Changes to a minibinder against a Haloarcula twin-arginine translocation signal domain-containing protein

The target was a twin-arginine translocation signal domain-containing protein from Haloarcula, or possibly one domain of it: MNRRTFLGGLAATGAVLLAGCSSSGGEGSPTDEQTPAEPSQSPVLEDTEFAVDDRTSGGERDEATVRFEAPRVVVEGVIWGRDGCKTATLLGSEYDRESNTLTVSVGTTDREGTEDQACTQAIVEIEYTATATFDAGLPSRVVVEHDHGDGPEQVADSEL

The starting design was a 63-residue minibinder: QKKRIKEKNIKIFIPKEFYTEEYKKRIRKRVEEGLKKGIDVELEVEEEEDEVAIKFKIRYEVN

Predicted structure:
Amino acid sequence: MNRRTFLGGLAATGAVLLAGCSSSGGEGSPTDEQTPAEPSQSPVLEDTEFAVDDRTSGGERDEATVRFEAPRVVVEGVIWGRDGCKTATLLGSEYDRESNTLTVSVGTTDREGTEDQACTQAIVEIEYTATATFDAGLPSRVVVEHDHGDGPEQVADSEL
Amino acid sequence: QKKRIKEKNIKIFIPKEFYTEEYKKRIRKRVEEGLKKGIDVELEVEEEEDEVAIKFKIRYEVN
């Protein structure tokens, strides 16, 4: 059974179809080579490693420090957890070639082995390190997001 | 209504070869744009042997 539900997008702007008959020339490629100083290969994200470095009692801190260290981008951050059972987890690490932007998303989750434990009713500050390794080049922009369970919030927007 | 001032510290480390005059212009422009919007932005740069730390201190009002 084929998936034919993808047939949306039928809003035909009929006027566009009629304009197609005047195609005299204009096939010139828009060349945008102002600065071919050095043809860099586009960055390729190969791997992202994630580690929780420490957990301490504290407040609702959301911070991230971005370090550009070719071939890596290192994010050292602090995310807060709602109770003493929380730890940090990597929700995603995505590189968008069009914008040359790495987005690192970090959330909280219950620590293993806490399923039957009473959780302290205190905010925890969770220090983490996310290390994204690139095969070629580096992203020119890194966005870090934290998600405490209510959706992502941007905590850093760093440019090279 | 109570006024609450939050301070956000943003720290970026880049390799020293990327700390060019063009880069310096970009971070100055970022600060200038923030100040034009009424955002209290302070910039501190620390140059080390192999890298440069760019630090922004941003103060803003929250409800």

All structures were computed, and each outcome came from comparing predictions rather than measurements.

Round 1 tried R26E, and this form was predicted to perform far worse than its parent, the best design so far. In the binder's helix, R26 had donated a hydrogen bond to the backbone of target L160, the last residue of that chain. With glutamate there, the binder could not be placed reliably. Glutamate cannot donate that bond, and its charge was probably unwelcome beside target E159.

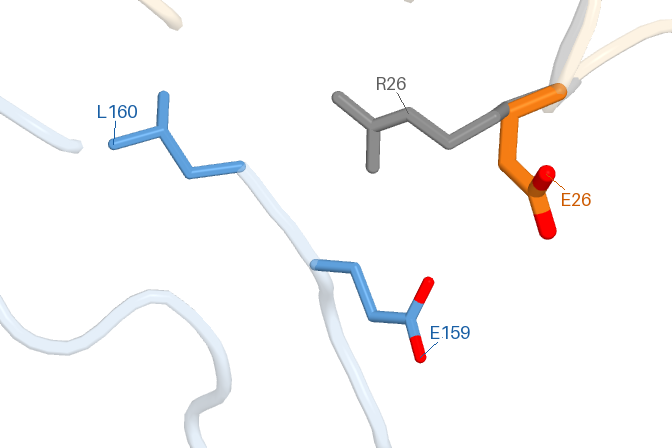
R26E is shown near target E159 and L160, with the old side chain gray, the new one orange and the target's residues blue. These views use one predicted model apiece and draw its polar contacts as dashes; the text counts only contacts that most of the models share.

Round 2 combined F13R+F18E+E51G, which in short meant far worse predicted binding. In the parent, F13 on the second strand lay against target T65 and R67 and shared backbone hydrogen bonds with target V66 and F68. Binder F18, in a loop, rested on target L160, and binder E51, on the fourth strand, formed a salt bridge with target R67. The variant had no dependable pose. Lost nonpolar contact and a poorer charge match were plausible causes, but could not be separated.

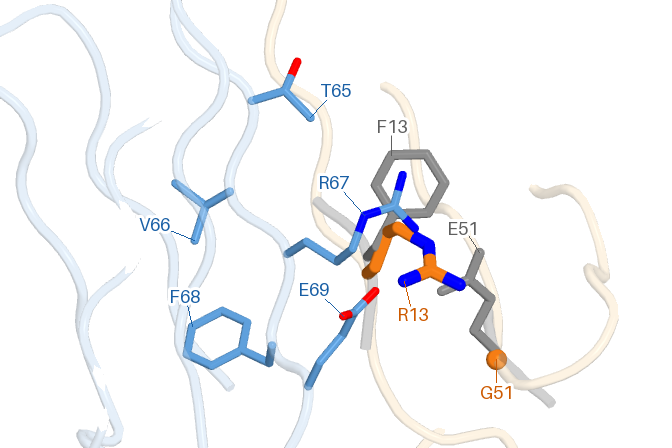
F13R and E51G are shown with target T65, V66, R67, F68 and E69.

In round 3, the model suggested that I12V+P15Y+R30Y greatly hindered recognition of the target. On the parent's second strand, I12 had contacted target F68 and S158, and P15 had also leaned on F68. Binder R30, in the helix, had hydrogen bonded to the backbone of target D157. No convincing arrangement emerged for the variant, and no single change could be blamed.

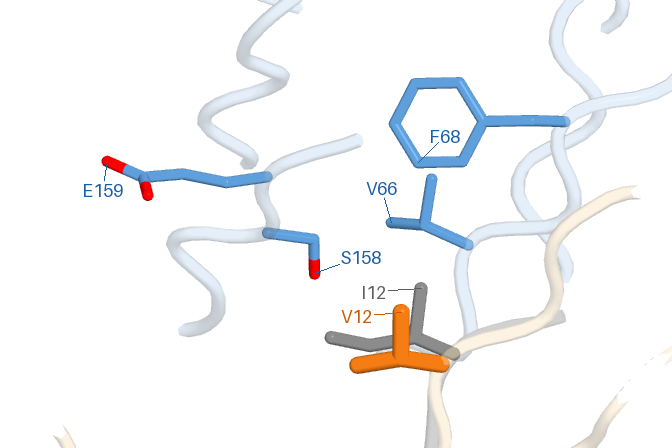
I12V is shown with target V66, F68, S158 and E159.

What I27L did in round 4, basically, was boost predicted binding, and the variant became the parent. Neither isoleucine nor leucine at this helix position touched the target consistently, so the contacts did not explain the gain. The differently branched side chain may have altered how the helix sat within the binder.

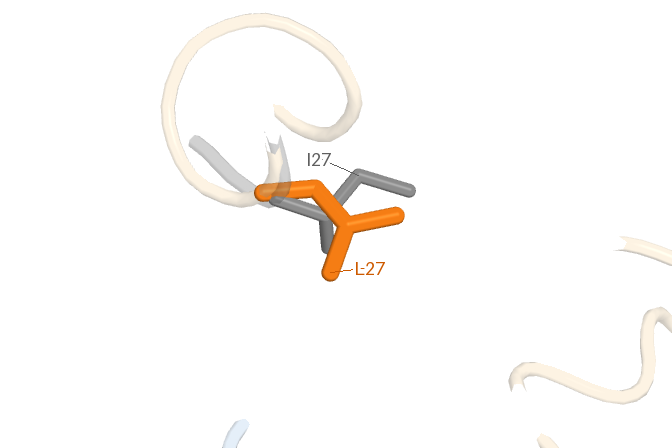
I27L is shown with no target residue close enough to be drawn.

The outcome of K8R in round 5 was a more stable predicted complex, and the change was carried forward. On the binder's first strand, K8 had only grazed target Q154 and V155. In a shifted pose, R8 formed a salt bridge with target E153, hydrogen bonded to the backbone of Q154 and lay against V155. Both side chains are positive, so the gain probably came from arginine's longer reach and its broad tip rich in hydrogen bond donors.

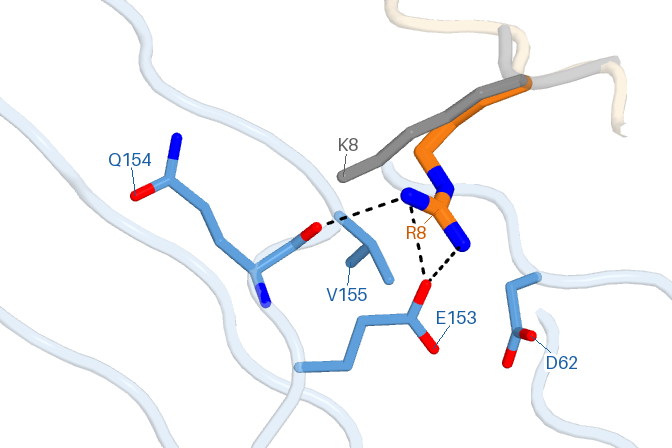
K8R is shown with target D62, E153, Q154 and V155.

Round 6 examined R8V, and the result was a large loss of predicted binding relative to the parent. Valine gave up the salt bridge to target E153 and the hydrogen bond to Q154, keeping only a faint touch on V155. A short nonpolar side chain apparently had little to offer this partly acidic patch.

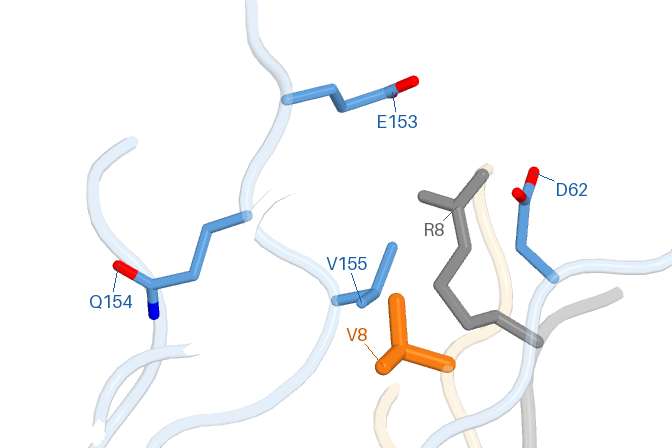
R8V is shown with target D62, E153, Q154 and V155.

In round 7, the R8Y form was predicted to perform far worse than the parent. The pose shifted, and tyrosine hydrogen bonded to target E153 and lay against V155, but arginine's salt bridge and its bond to the target Q154 backbone were gone. Bulk and a neutral hydrogen bond seemed to be poor substitutes for a charge pair.

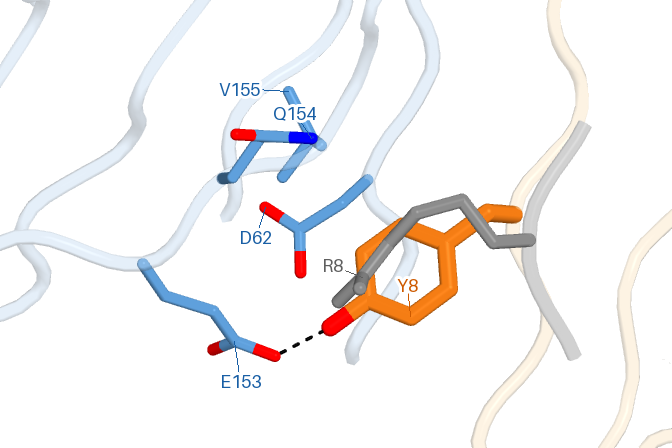
R8Y is shown with target D62, E153, Q154 and V155.

The short version for I14V, in round 8, was far worse expected binding. Like the isoleucine it replaced on the binder's second strand, valine contacted target F68 and L160, although the pose moved. The partners alone did not explain the loss, but a side chain one carbon smaller may have filled the space between these nonpolar residues less well.

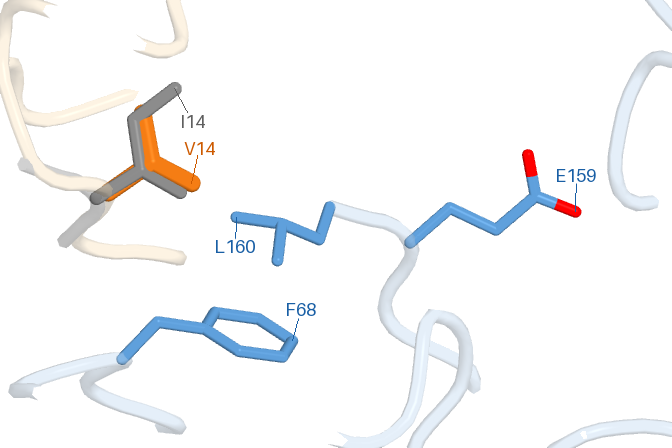
I14V is shown with target F68, E159 and L160.

For round 9, the model suggested that I10L had little effect on recognition, and the parent stayed. In a binder loop, I10 had rested on target V155 and A156, whereas leucine kept only A156. Meanwhile, binder R8 gained a hydrogen bond to the backbone of target D62, which may have offset the loss.

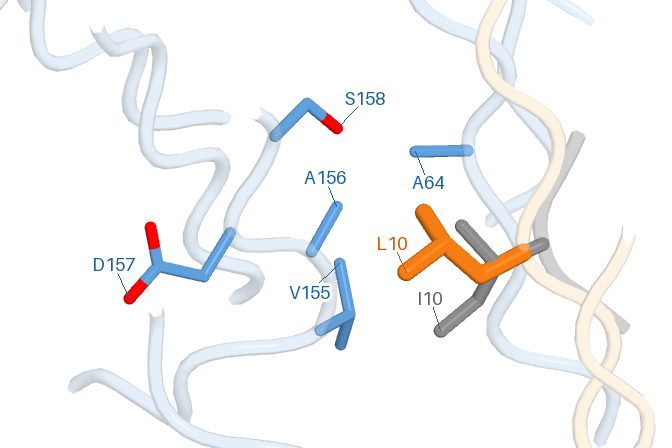
I10L is shown with target A64, V155, A156, D157 and S158.

What R26K did in round 10 was reduce predicted binding. In this parent, R26 formed a salt bridge with target E159 as well as its hydrogen bond to the L160 backbone. Lysine only brushed those residues, and the pose shifted. Together with R26E, this suggested that the position needed arginine's shape and hydrogen bonding in addition to a positive charge.

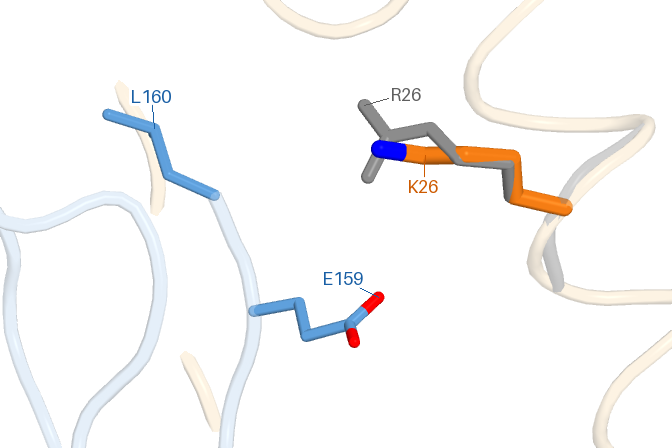
R26K is shown with target E159 and L160.

Round 11 tried R30Y alone, and the outcome was a less stable predicted complex. The arginine's hydrogen bond to the backbone of target D157 disappeared. The binder took a different pose, in which Y30 hydrogen bonded to the backbone of target F6 and lay against target F6, G9, L10 and T13. These contacts near the target's N-terminus apparently did not make up for the earlier arrangement.

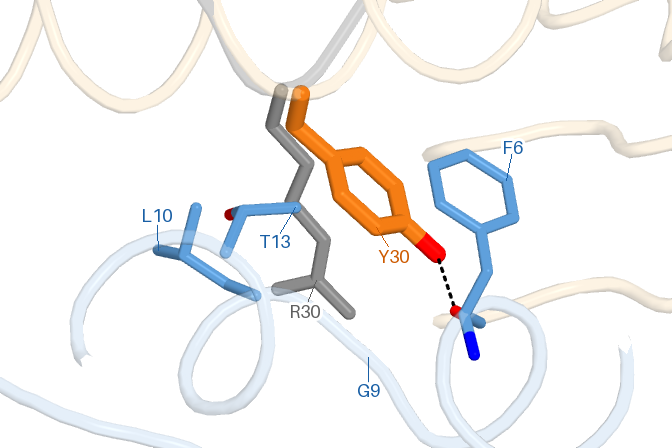
R30Y is shown with target F6, G9, L10 and T13.

Round 12 examined K11E, and predicted binding was about level with the parent, which was retained. Either residue on the binder's second strand made backbone hydrogen bonds with target A64 and V66 and touched T65. The pose shifted, and binder R8 picked up a hydrogen bond to the backbone of target D62. The charge reversal was probably tolerated because this position worked largely through its main chain.

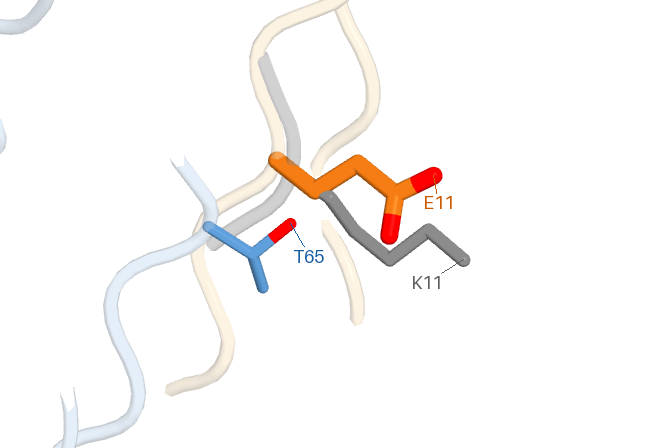
K11E is shown with target T65.

In round 13, the E42H+V45P+Y60D form was predicted to perform far worse than the parent. The old contacts had been marginal: on the binder's third strand, E42 skimmed target L7 and V45 skimmed target R3, R4 and T5, while on its fourth, Y60 just reached target E153. The variant could not be positioned with confidence. Proline may have disrupted its strand, or aspartate may have repelled E153, but neither was tested alone.

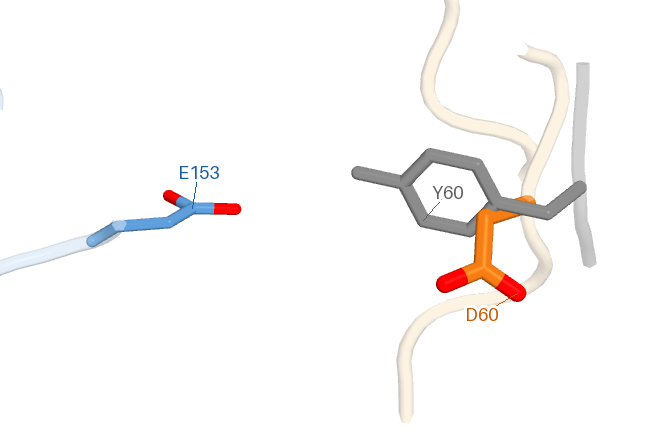
Y60D is shown with target E153.

Round 14 brought Y23K+V41F+E44L, and the short version was likely worse binding. In the binder's helix, K23 kept tyrosine's hydrogen bond to the backbone of target E159 and its contact with L160. On the binder's third strand, F41 lost valine's backbone pairing with target G9. Binder L44 merely grazed target R4, whereas glutamate had formed a salt bridge with it and leaned on target F6. The pose shifted, and the strand's lost contacts were a possible cause, though not an isolated one.

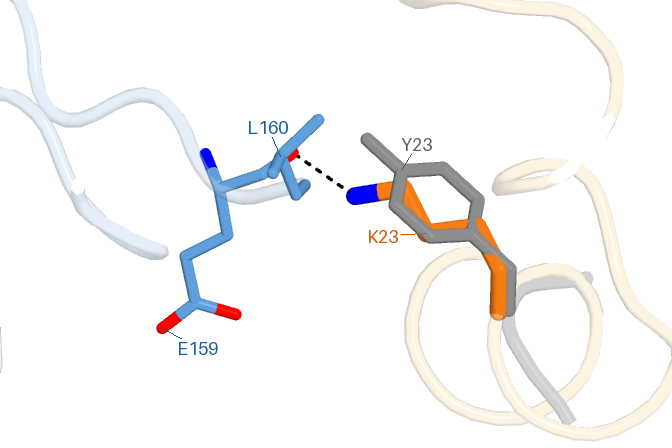
Y23K is shown with target E159 and L160.

In round 15, the model suggested that I10P+F18Y+I39Y enhanced recognition, and all three changes passed into the parent. All sat in binder loops. Where I10 had rested on target V155 and A156, proline only brushed them and target A64. Binder Y18 kept phenylalanine's contact with target L160, position 39 had no lasting contact before or after, and binder R8 no longer lay against target V155. The contacts did not explain the gain. Proline may have stiffened its loop, but no one change could be credited.

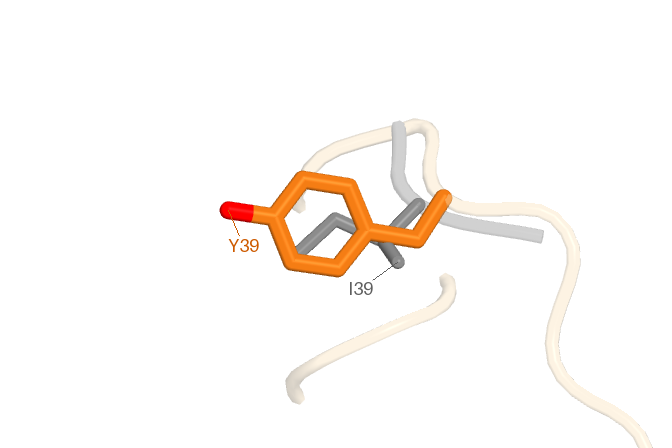
I39Y is shown with no target residue close enough to be drawn.

What K11Y did in round 16 was sharply reduce predicted binding. Tyrosine kept the contact with target T65 and the backbone pairing with V66, but the pairing with A64 was lost as the pose shifted. Since glutamate had been tolerated here in the previous parent, the likelier cause was the bulky ring disturbing the paired strands, rather than the missing positive charge.

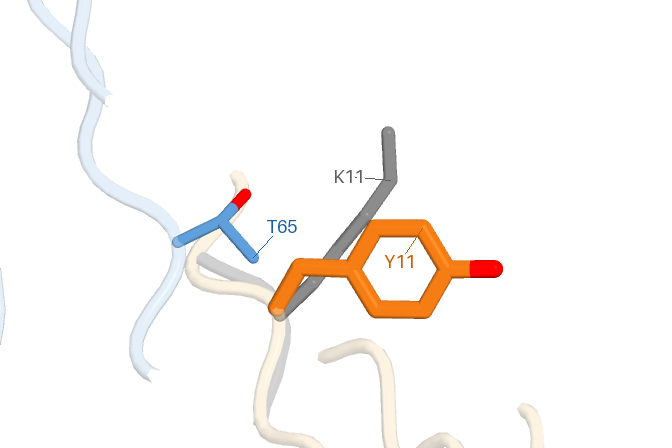
K11Y is shown with target T65.

The outcome of P15S in round 17 was a less stable predicted complex. Proline, on the binder's second strand, had sat against target F68, which serine hardly reached. The pose shifted and binder R8 regained its contact with target V155, but this apparently did not compensate for losing a nonpolar ring beside the target's phenylalanine.

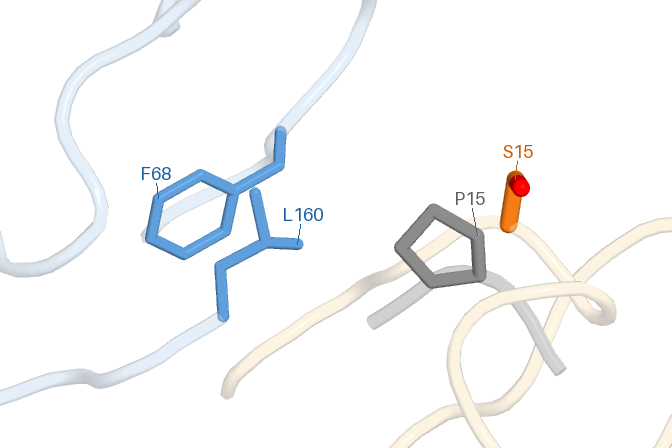
P15S is shown with target F68 and L160.

The best design overall came from round 15, carried K8R+I10P+F18Y+I27L+I39Y, and was predicted to bind far better than the start, with a confidently modelled interface: QKKRIKERNPKIFIPKEYYTEEYKKRLRKRVEEGLKKGYDVELEVEEEEDEVAIKFKIRYEVN

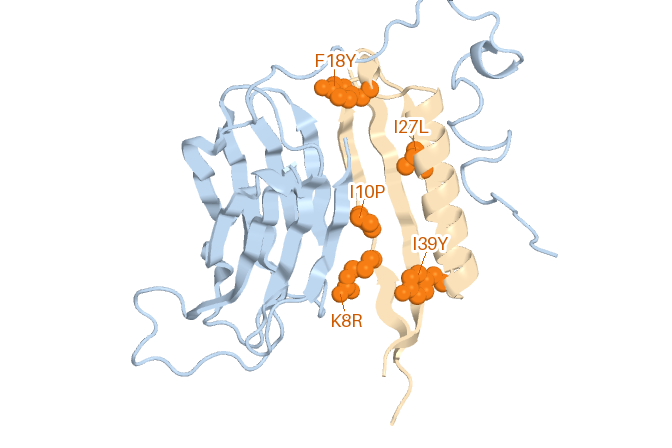
The whole final complex is shown with the target pale blue, the binder pale orange and the side chains that differ from the start as orange spheres.

The predictions favored a binder whose second strand paired with the backbone of target A64, V66 and F68 through binder positions 11 and 13. Position 11 accepted lysine or glutamate, while F13 covered target T65 and R67. Nonpolar surface from binder I12, I14, P15, Y18 and Y23 gathered around target F68 and L160, and single changes supported isoleucine at 14 and proline at 15. Arginine was favored at binder positions 8, 26 and 30, which reached target E153, target E159 and L160, and the target D157 backbone, respectively. Binder E51 paired with target R67, and binder R28 and E32 lay against target F6, though none of these three was tested alone. The predictions also favored binder L27, away from the interface, and P10, Y18 and Y39 as a set. They argued against replacing the arginines at 8, 26 and 30, even with lysine at 8 or 26, against smaller side chains at 14 or 15, and against a bulky ring at 11.